# Fitting a minibinder to ribosomal RNA large subunit methyltransferase H

A site that mixes oily side chains with charged ones sets a binder a double problem: it must cover the nonpolar surface while giving nearby charges partners to replace the water they lose. Such a site was offered by ribosomal RNA large subunit methyltransferase H from Alphaproteobacteria, possibly represented here by a single domain. All structures and binding effects described here were computed, and none was measured.

Target sequence: MEIALLAVGRLKAGPESELCRRYLERAQAVGRGLGFRGFQVAELSEGRAPRPEERKAQEAEALLAQVAADDFLVLLDEGGDELTSAAFAALLRKRAEAGCRRACFAIGGADGHGDALRGRAGAAIAFGRMTWPHQLARILLAEQLYRAMTILSGHPYHRA

Starting binder: GDDEEDKDVSLLRKIIKKFKEEGKKKDSKDSKIIIKVLEKLVESFVKDDFDKADSFILFLKKQ

Structure prediction before any mutation:
Amino acid sequence: MEIALLAVGRLKAGPESELCRRYLERAQAVGRGLGFRGFQVAELSEGRAPRPEERKAQEAEALLAQVAADDFLVLLDEGGDELTSAAFAALLRKRAEAGCRRACFAIGGADGHGDALRGRAGAAIAFGRMTWPHQLARILLAEQLYRAMTILSGHPYHRA
Amino acid sequence: GDDEEDKDVSLLRKIIKKFKEEGKKKDSKDSKIIIKVLEKLVESFVKDDFDKADSFILFLKKQ
């Protein structure tokens, strides 16, 4: 199953982008033997409309353009499910075993996710009940993807 | 990996420093929680205590 990260906004070169890259490369290395691949970030422009609802709708449209009909779309959203690392790994395994070809993780802009994206999503997850800066949201997701791969492989990184 | 963990710790310390400086300007509850989470992650790597690293998300749930 391909893993893709779809992020609204750009992450400047720096320690945040380097740490995110390191986790995704490790996730790809461990995930390869399990039938997972990709772990690539696609960056999309922030909405430029003057109102938050219009910006969210523009961003949702751009994100949906990257999502195929049979893709599993997961939103990072502060109102989403707070999964354990084991439950997150099981979510990925279940979709891969069901023959899902691609899972997309959407990281929204500052205004959150638009309604069209929410209506298409197959799941929503949260890293606690707080709004993360987008650079930290990417790091957290990348780390959890790596951790999920280590759980599925039995790699010593994760210790339950 | 010692070299991989040392690089991760170095990157995390740079990120923490950046957020501490921004946090002084904002003085927000979320900024303080973010800094605590990042410091706990660094502590786990420095002490070679990977059980605490696994609790990264669980620590967030307690905040």

The binder had 63 residues and three helices. Its first helix lay against the target's Pro15, Leu19 and Arg22, its second against Met130 to Pro133, and its third against Phe127, Trp132 and Leu140. Each step changed one binder residue in the current lead, initially this design.

## Step 1: Gly1Ser

Gly1, at the binder's N-terminus, had no stable contact with the target. With serine there, the predicted ranking was essentially unchanged, and the change was not kept. Ser1 also stayed clear of the target, although some distant contacts shifted.

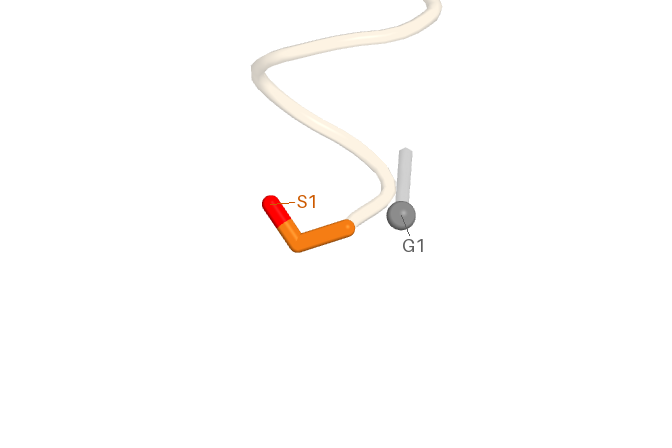
Gly1Ser, with no target residue near enough to draw; close-ups show old side chains in gray, new ones in orange and target residues in blue. Each close-up shows one of several predicted models, with close polar atoms joined by dashes; the text goes by what most predictions agree on, which may be fewer bonds.

## Step 2: Leu60Val

Leu60, in the third helix, rested on the target's Met130 and Trp132. Valine scored level with the current lead and was not adopted. It kept Trp132 and exchanged Met130 for Phe127, so one nonpolar contact may have replaced another.

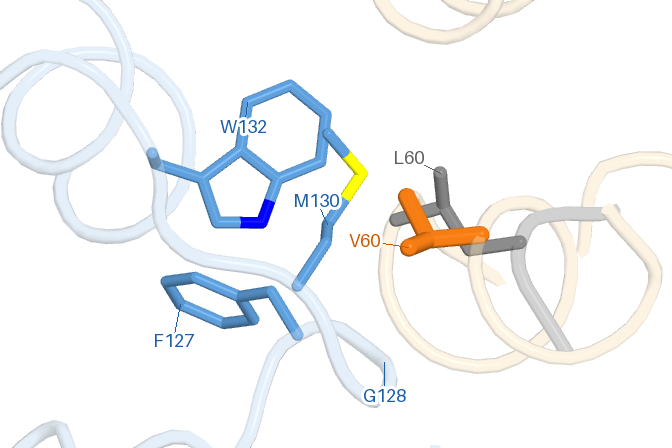
Leu60Val beside the target's Phe127, Gly128, Met130 and Trp132.

## Step 3: Phe50Leu

Phe50, in the loop before the third helix, had no consistent partner on the target. Predicted affinity fell with leucine, and phenylalanine stayed. Leu50 only grazed the target's Arg147, while the binder's Ile57 lost the target's Phe127. The ring may have helped shape the loop.

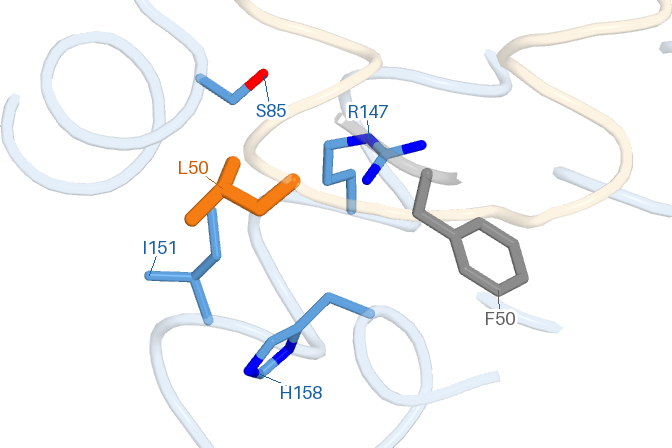
Phe50Leu near the target's Ser85, Arg147, Ile151 and His158, with the old binder laid onto the new pose.

## Step 4: Phe50Thr

The same loosely engaged phenylalanine became threonine. This variant underperformed in silico and was dropped. It could not be placed reliably on the target, so its contacts were unknown. Both replacements were smaller and nonaromatic, suggesting that the ring mattered.

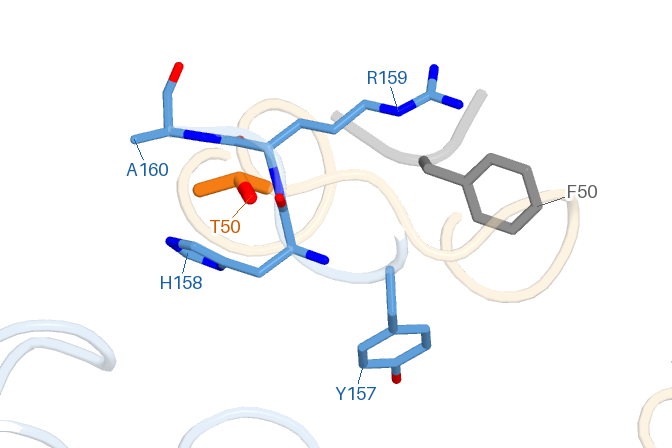
Phe50Thr laid onto the earlier design's pose, near the target's Tyr157, His158, Arg159 and Ala160.

## Step 5: Asp51Thr

The neighboring loop residue, Asp51, made no lasting target contact. Threonine had a neutral predicted effect and was not retained. It leaned on the target's Arg159, apparently to little advantage.

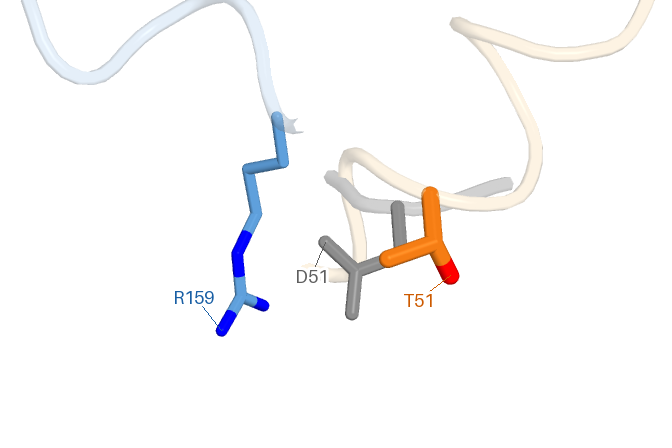
Asp51Thr beside the target's Arg159.

## Step 6: Lys7Tyr

Lys7, in the first helix, lay against the target's Arg22, bringing like charges together. The tyrosine variant ranked about equally, so the current lead stood. Tyr7 touched the target's Glu18 and Arg22, but the binder's Glu4 lost its salt bridge to Arg22, perhaps offsetting any relief from repulsion.

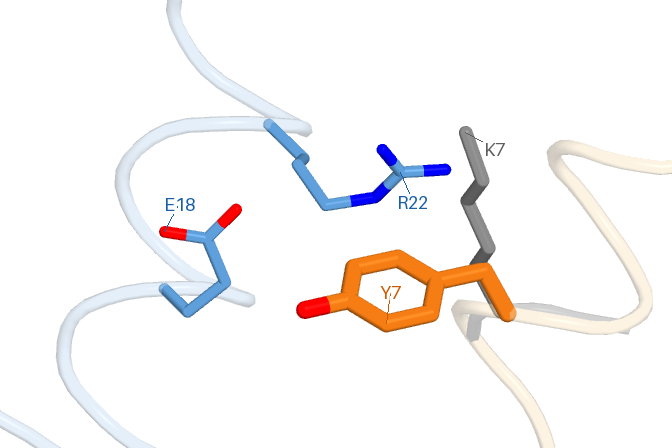
Lys7Tyr with the target's Glu18 and Arg22.

## Step 7: Ile57Val

Ile57, in the third helix, contacted the target's Phe127 and Gln144. Predicted affinity held steady with valine, which was not carried forward. Val57 merely brushed the target's Glu82 and Leu83, suggesting that the original contacts contributed little in this design.

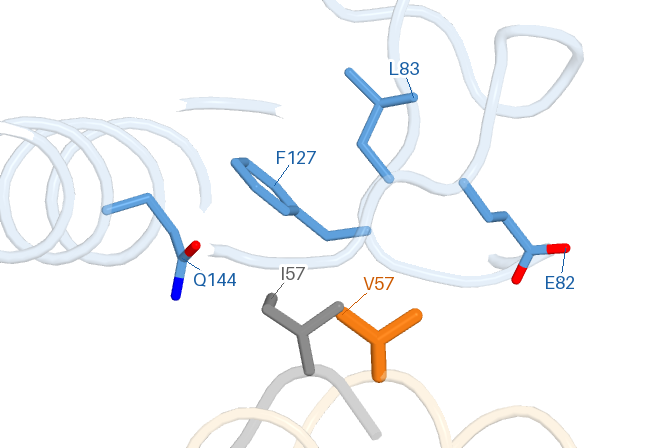
Ile57Val among the target's Glu82, Leu83, Phe127 and Gln144.

## Step 8: Asp51Glu

Asp51, lacking a regular partner, was lengthened to glutamate. The variant scored alongside the current lead and was set aside. Glu51 found no partner either, and the binder's Ile57 lost its target contacts, again without evident cost.

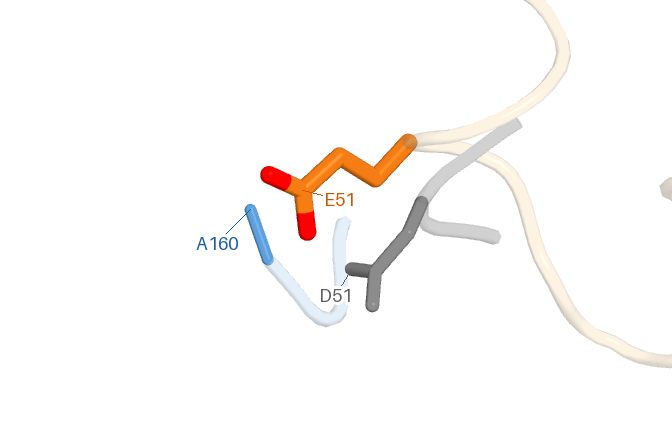
Asp51Glu near the target's Ala160, with the old binder laid onto the new pose.

## Step 9: Phe56Ile

Phe56, in the third helix, sat against the target's Leu140. With isoleucine, predicted affinity rose sharply, and this variant became the current lead. Ile56 had no persistent target contact. Elsewhere, the binder's Leu41 reached the target's Glu143, and its Glu4 lost a salt bridge to the target's Arg26. These contacts hardly explained so large a gain, though removing the bulky ring may have let the helices settle better.

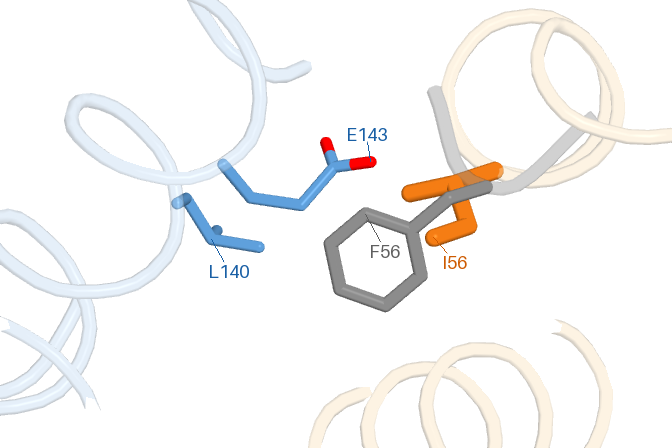
Phe56Ile with the target's Leu140 and Glu143.

## Step 10: Ile57Tyr

Ile57, lying against the target's Phe127 and Gln144, became tyrosine. The predicted effect was negative, and isoleucine remained. Tyr57 lay along the target's Glu82, Leu83 and Thr84 and hydrogen-bonded to the Glu82 backbone, while the binder's Lys61 lost its own bond to that backbone. The larger ring may have fitted poorly at the original spot and merely traded interactions.

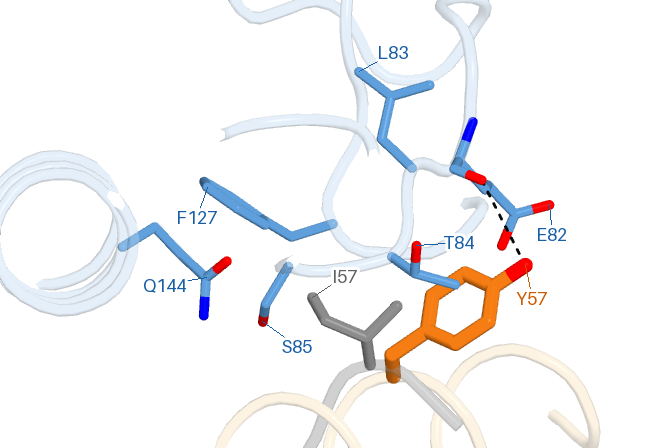
Ile57Tyr with the target's Glu82 to Ser85, Phe127 and Gln144.

## Step 11: Phe45His

In the current lead, Phe45 of the second helix touched the target's Tyr23. The histidine variant outperformed it in silico and took its place. His45 preserved the packing and added a hydrogen bond to Tyr23, which phenylalanine's ring could not supply. The target's Arg147 also gained a hydrogen bond with the binder's Ser44, and a backbone hydrogen bond and salt bridge with its Asp49. The gain plausibly reflected both the polar ring and this network.

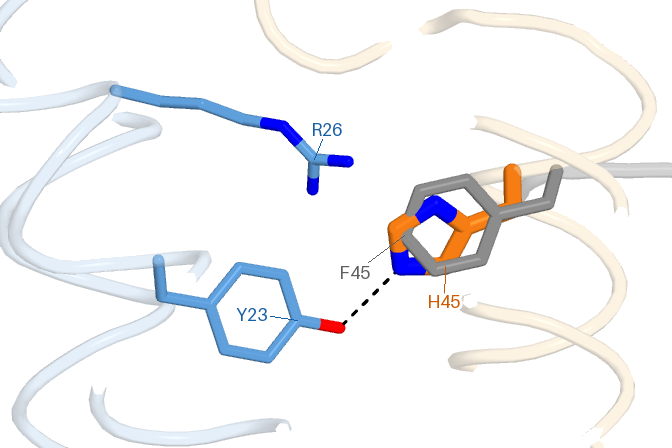
Phe45His beside the target's Tyr23 and Arg26.

## Step 12: Ile57Tyr

Tyrosine was tried in the His45 background, where Ile57 rested on the target's Phe127. It ranked lower and was discarded. Tyr57 again turned to the target's Glu82, Leu83 and Thr84. The binder's Lys61 gained a salt bridge to Glu82, but its Ser44 and Asp49 lost the target's Arg147. Both tyrosine results suggested too much bulk here.

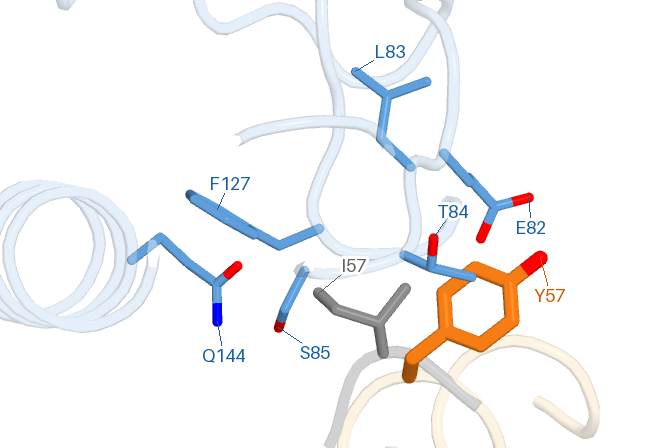
Ile57Tyr near the target's Glu82 to Ser85, Phe127 and Gln144.

## Step 13: Lys18Asp

Lys18, in the first helix, formed a salt bridge with the target's Glu16. Reversing its charge lowered predicted affinity, so lysine stayed. Asp18 placed a negative charge near Glu16, probably turning attraction into repulsion. The binder's Phe19, Ile34 and Ser44 also lost contacts.

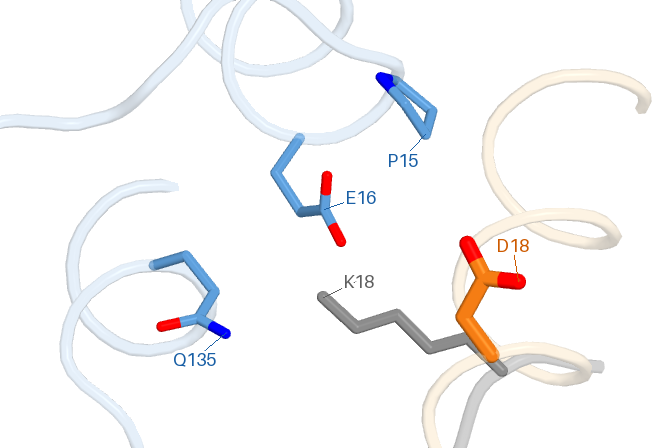
Lys18Asp with the target's Pro15, Glu16 and Gln135.

## Step 14: Gly1Ser

Gly1, still free of the target, again became serine. The variant scored below the current lead and was not kept. Ser1 made no stable contact, while the target's Arg147 exchanged the binder's Ser44 and Asp49 for Phe50 and Ala53. Nothing local explained this distant rearrangement.

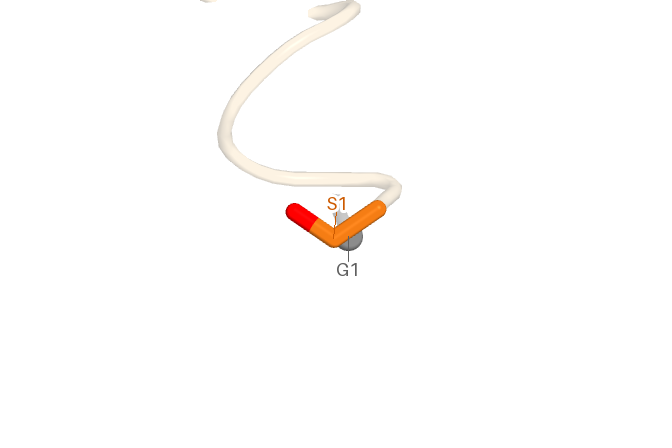
Gly1Ser, with no target residue close enough to draw.

## Step 15: Leu60Val

Leu60 now nestled against the target's Phe127, Gly128 and Trp132. Predicted affinity fell steeply with valine, and leucine was retained. The binder shifted, leaving Val60 in glancing contact with the target's Arg129 and breaking the bonds from the binder's Ser44 and Asp49 to the target's Arg147. Valine had been tolerated in step 2, so this later arrangement seemed more dependent on leucine's reach.

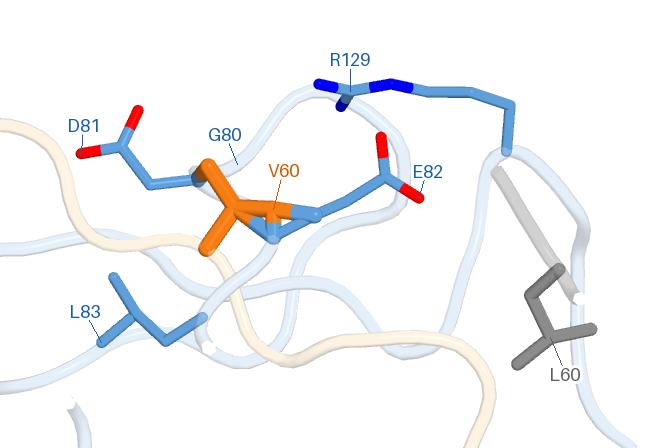
Leu60Val near the target's Gly80 to Leu83 and Arg129, with the old binder laid onto the new pose.

## Step 16: Glu5Asp

Glu5, in the first helix, had no sustained target contact. Aspartate left the ranking about the same and was not adopted. It preserved the charge and likewise engaged nothing, which probably explained the indifference.

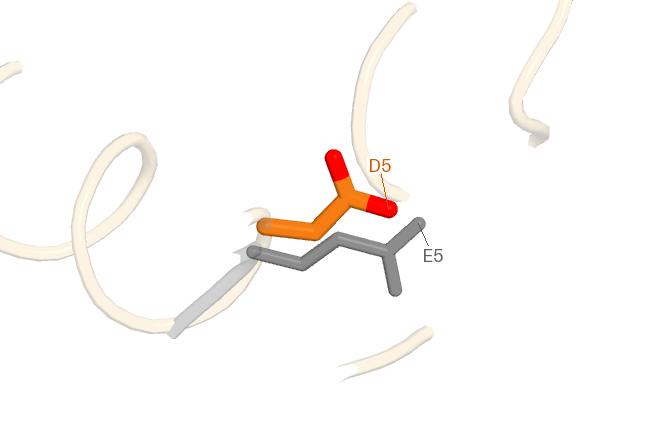
Glu5Asp, with no target residue within drawing range.

## The resulting design

The best design combined Phe56Ile and Phe45His. It ranked far higher than the starting binder, with a confidently predicted interface.

Final binder: GDDEEDKDVSLLRKIIKKFKEEGKKKDSKDSKIIIKVLEKLVESHVKDDFDKADSIILFLKKQ

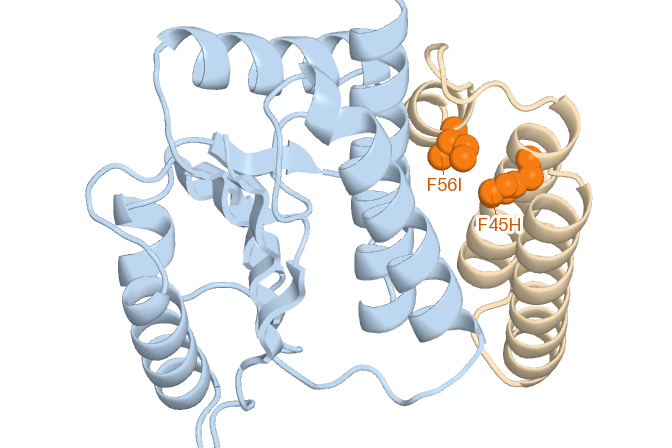
The final complex, with the target pale blue, the binder pale orange and the side chains that differ from the start as orange spheres.

## What this target wants from a binder

The predictions favored a positive charge at binder position 18, facing the target's Glu16, and histidine at 45, able both to pack and to hydrogen-bond with the target's Tyr23. They favored leucine at 60 against the target's Phe127 and Trp132, a compact aliphatic residue at 57, and isoleucine over phenylalanine at 56. Phenylalanine was preferred at 50, where it ultimately contacted the target's Tyr23, Glu143 and Tyr146.

Other modelled contacts were never probed by substitution. The binder's acidic Glu4 and Asp8 paired with the target's Arg22, and its Ser44, Asp49 and Asp54 engaged Arg147. Its nonpolar Leu11, Leu12 and Ile15 covered the target's Pro15 and Leu19, while its Phe19, Ile33, Ile34 and Val37 covered the patch from Met130 to Leu136.

The predictions argued against an acid at 18, tyrosine at 57, smaller nonaromatic residues at 50 and, in the final background, valine at 60 or serine at 1. A change tolerated in one design could prove costly in a later one.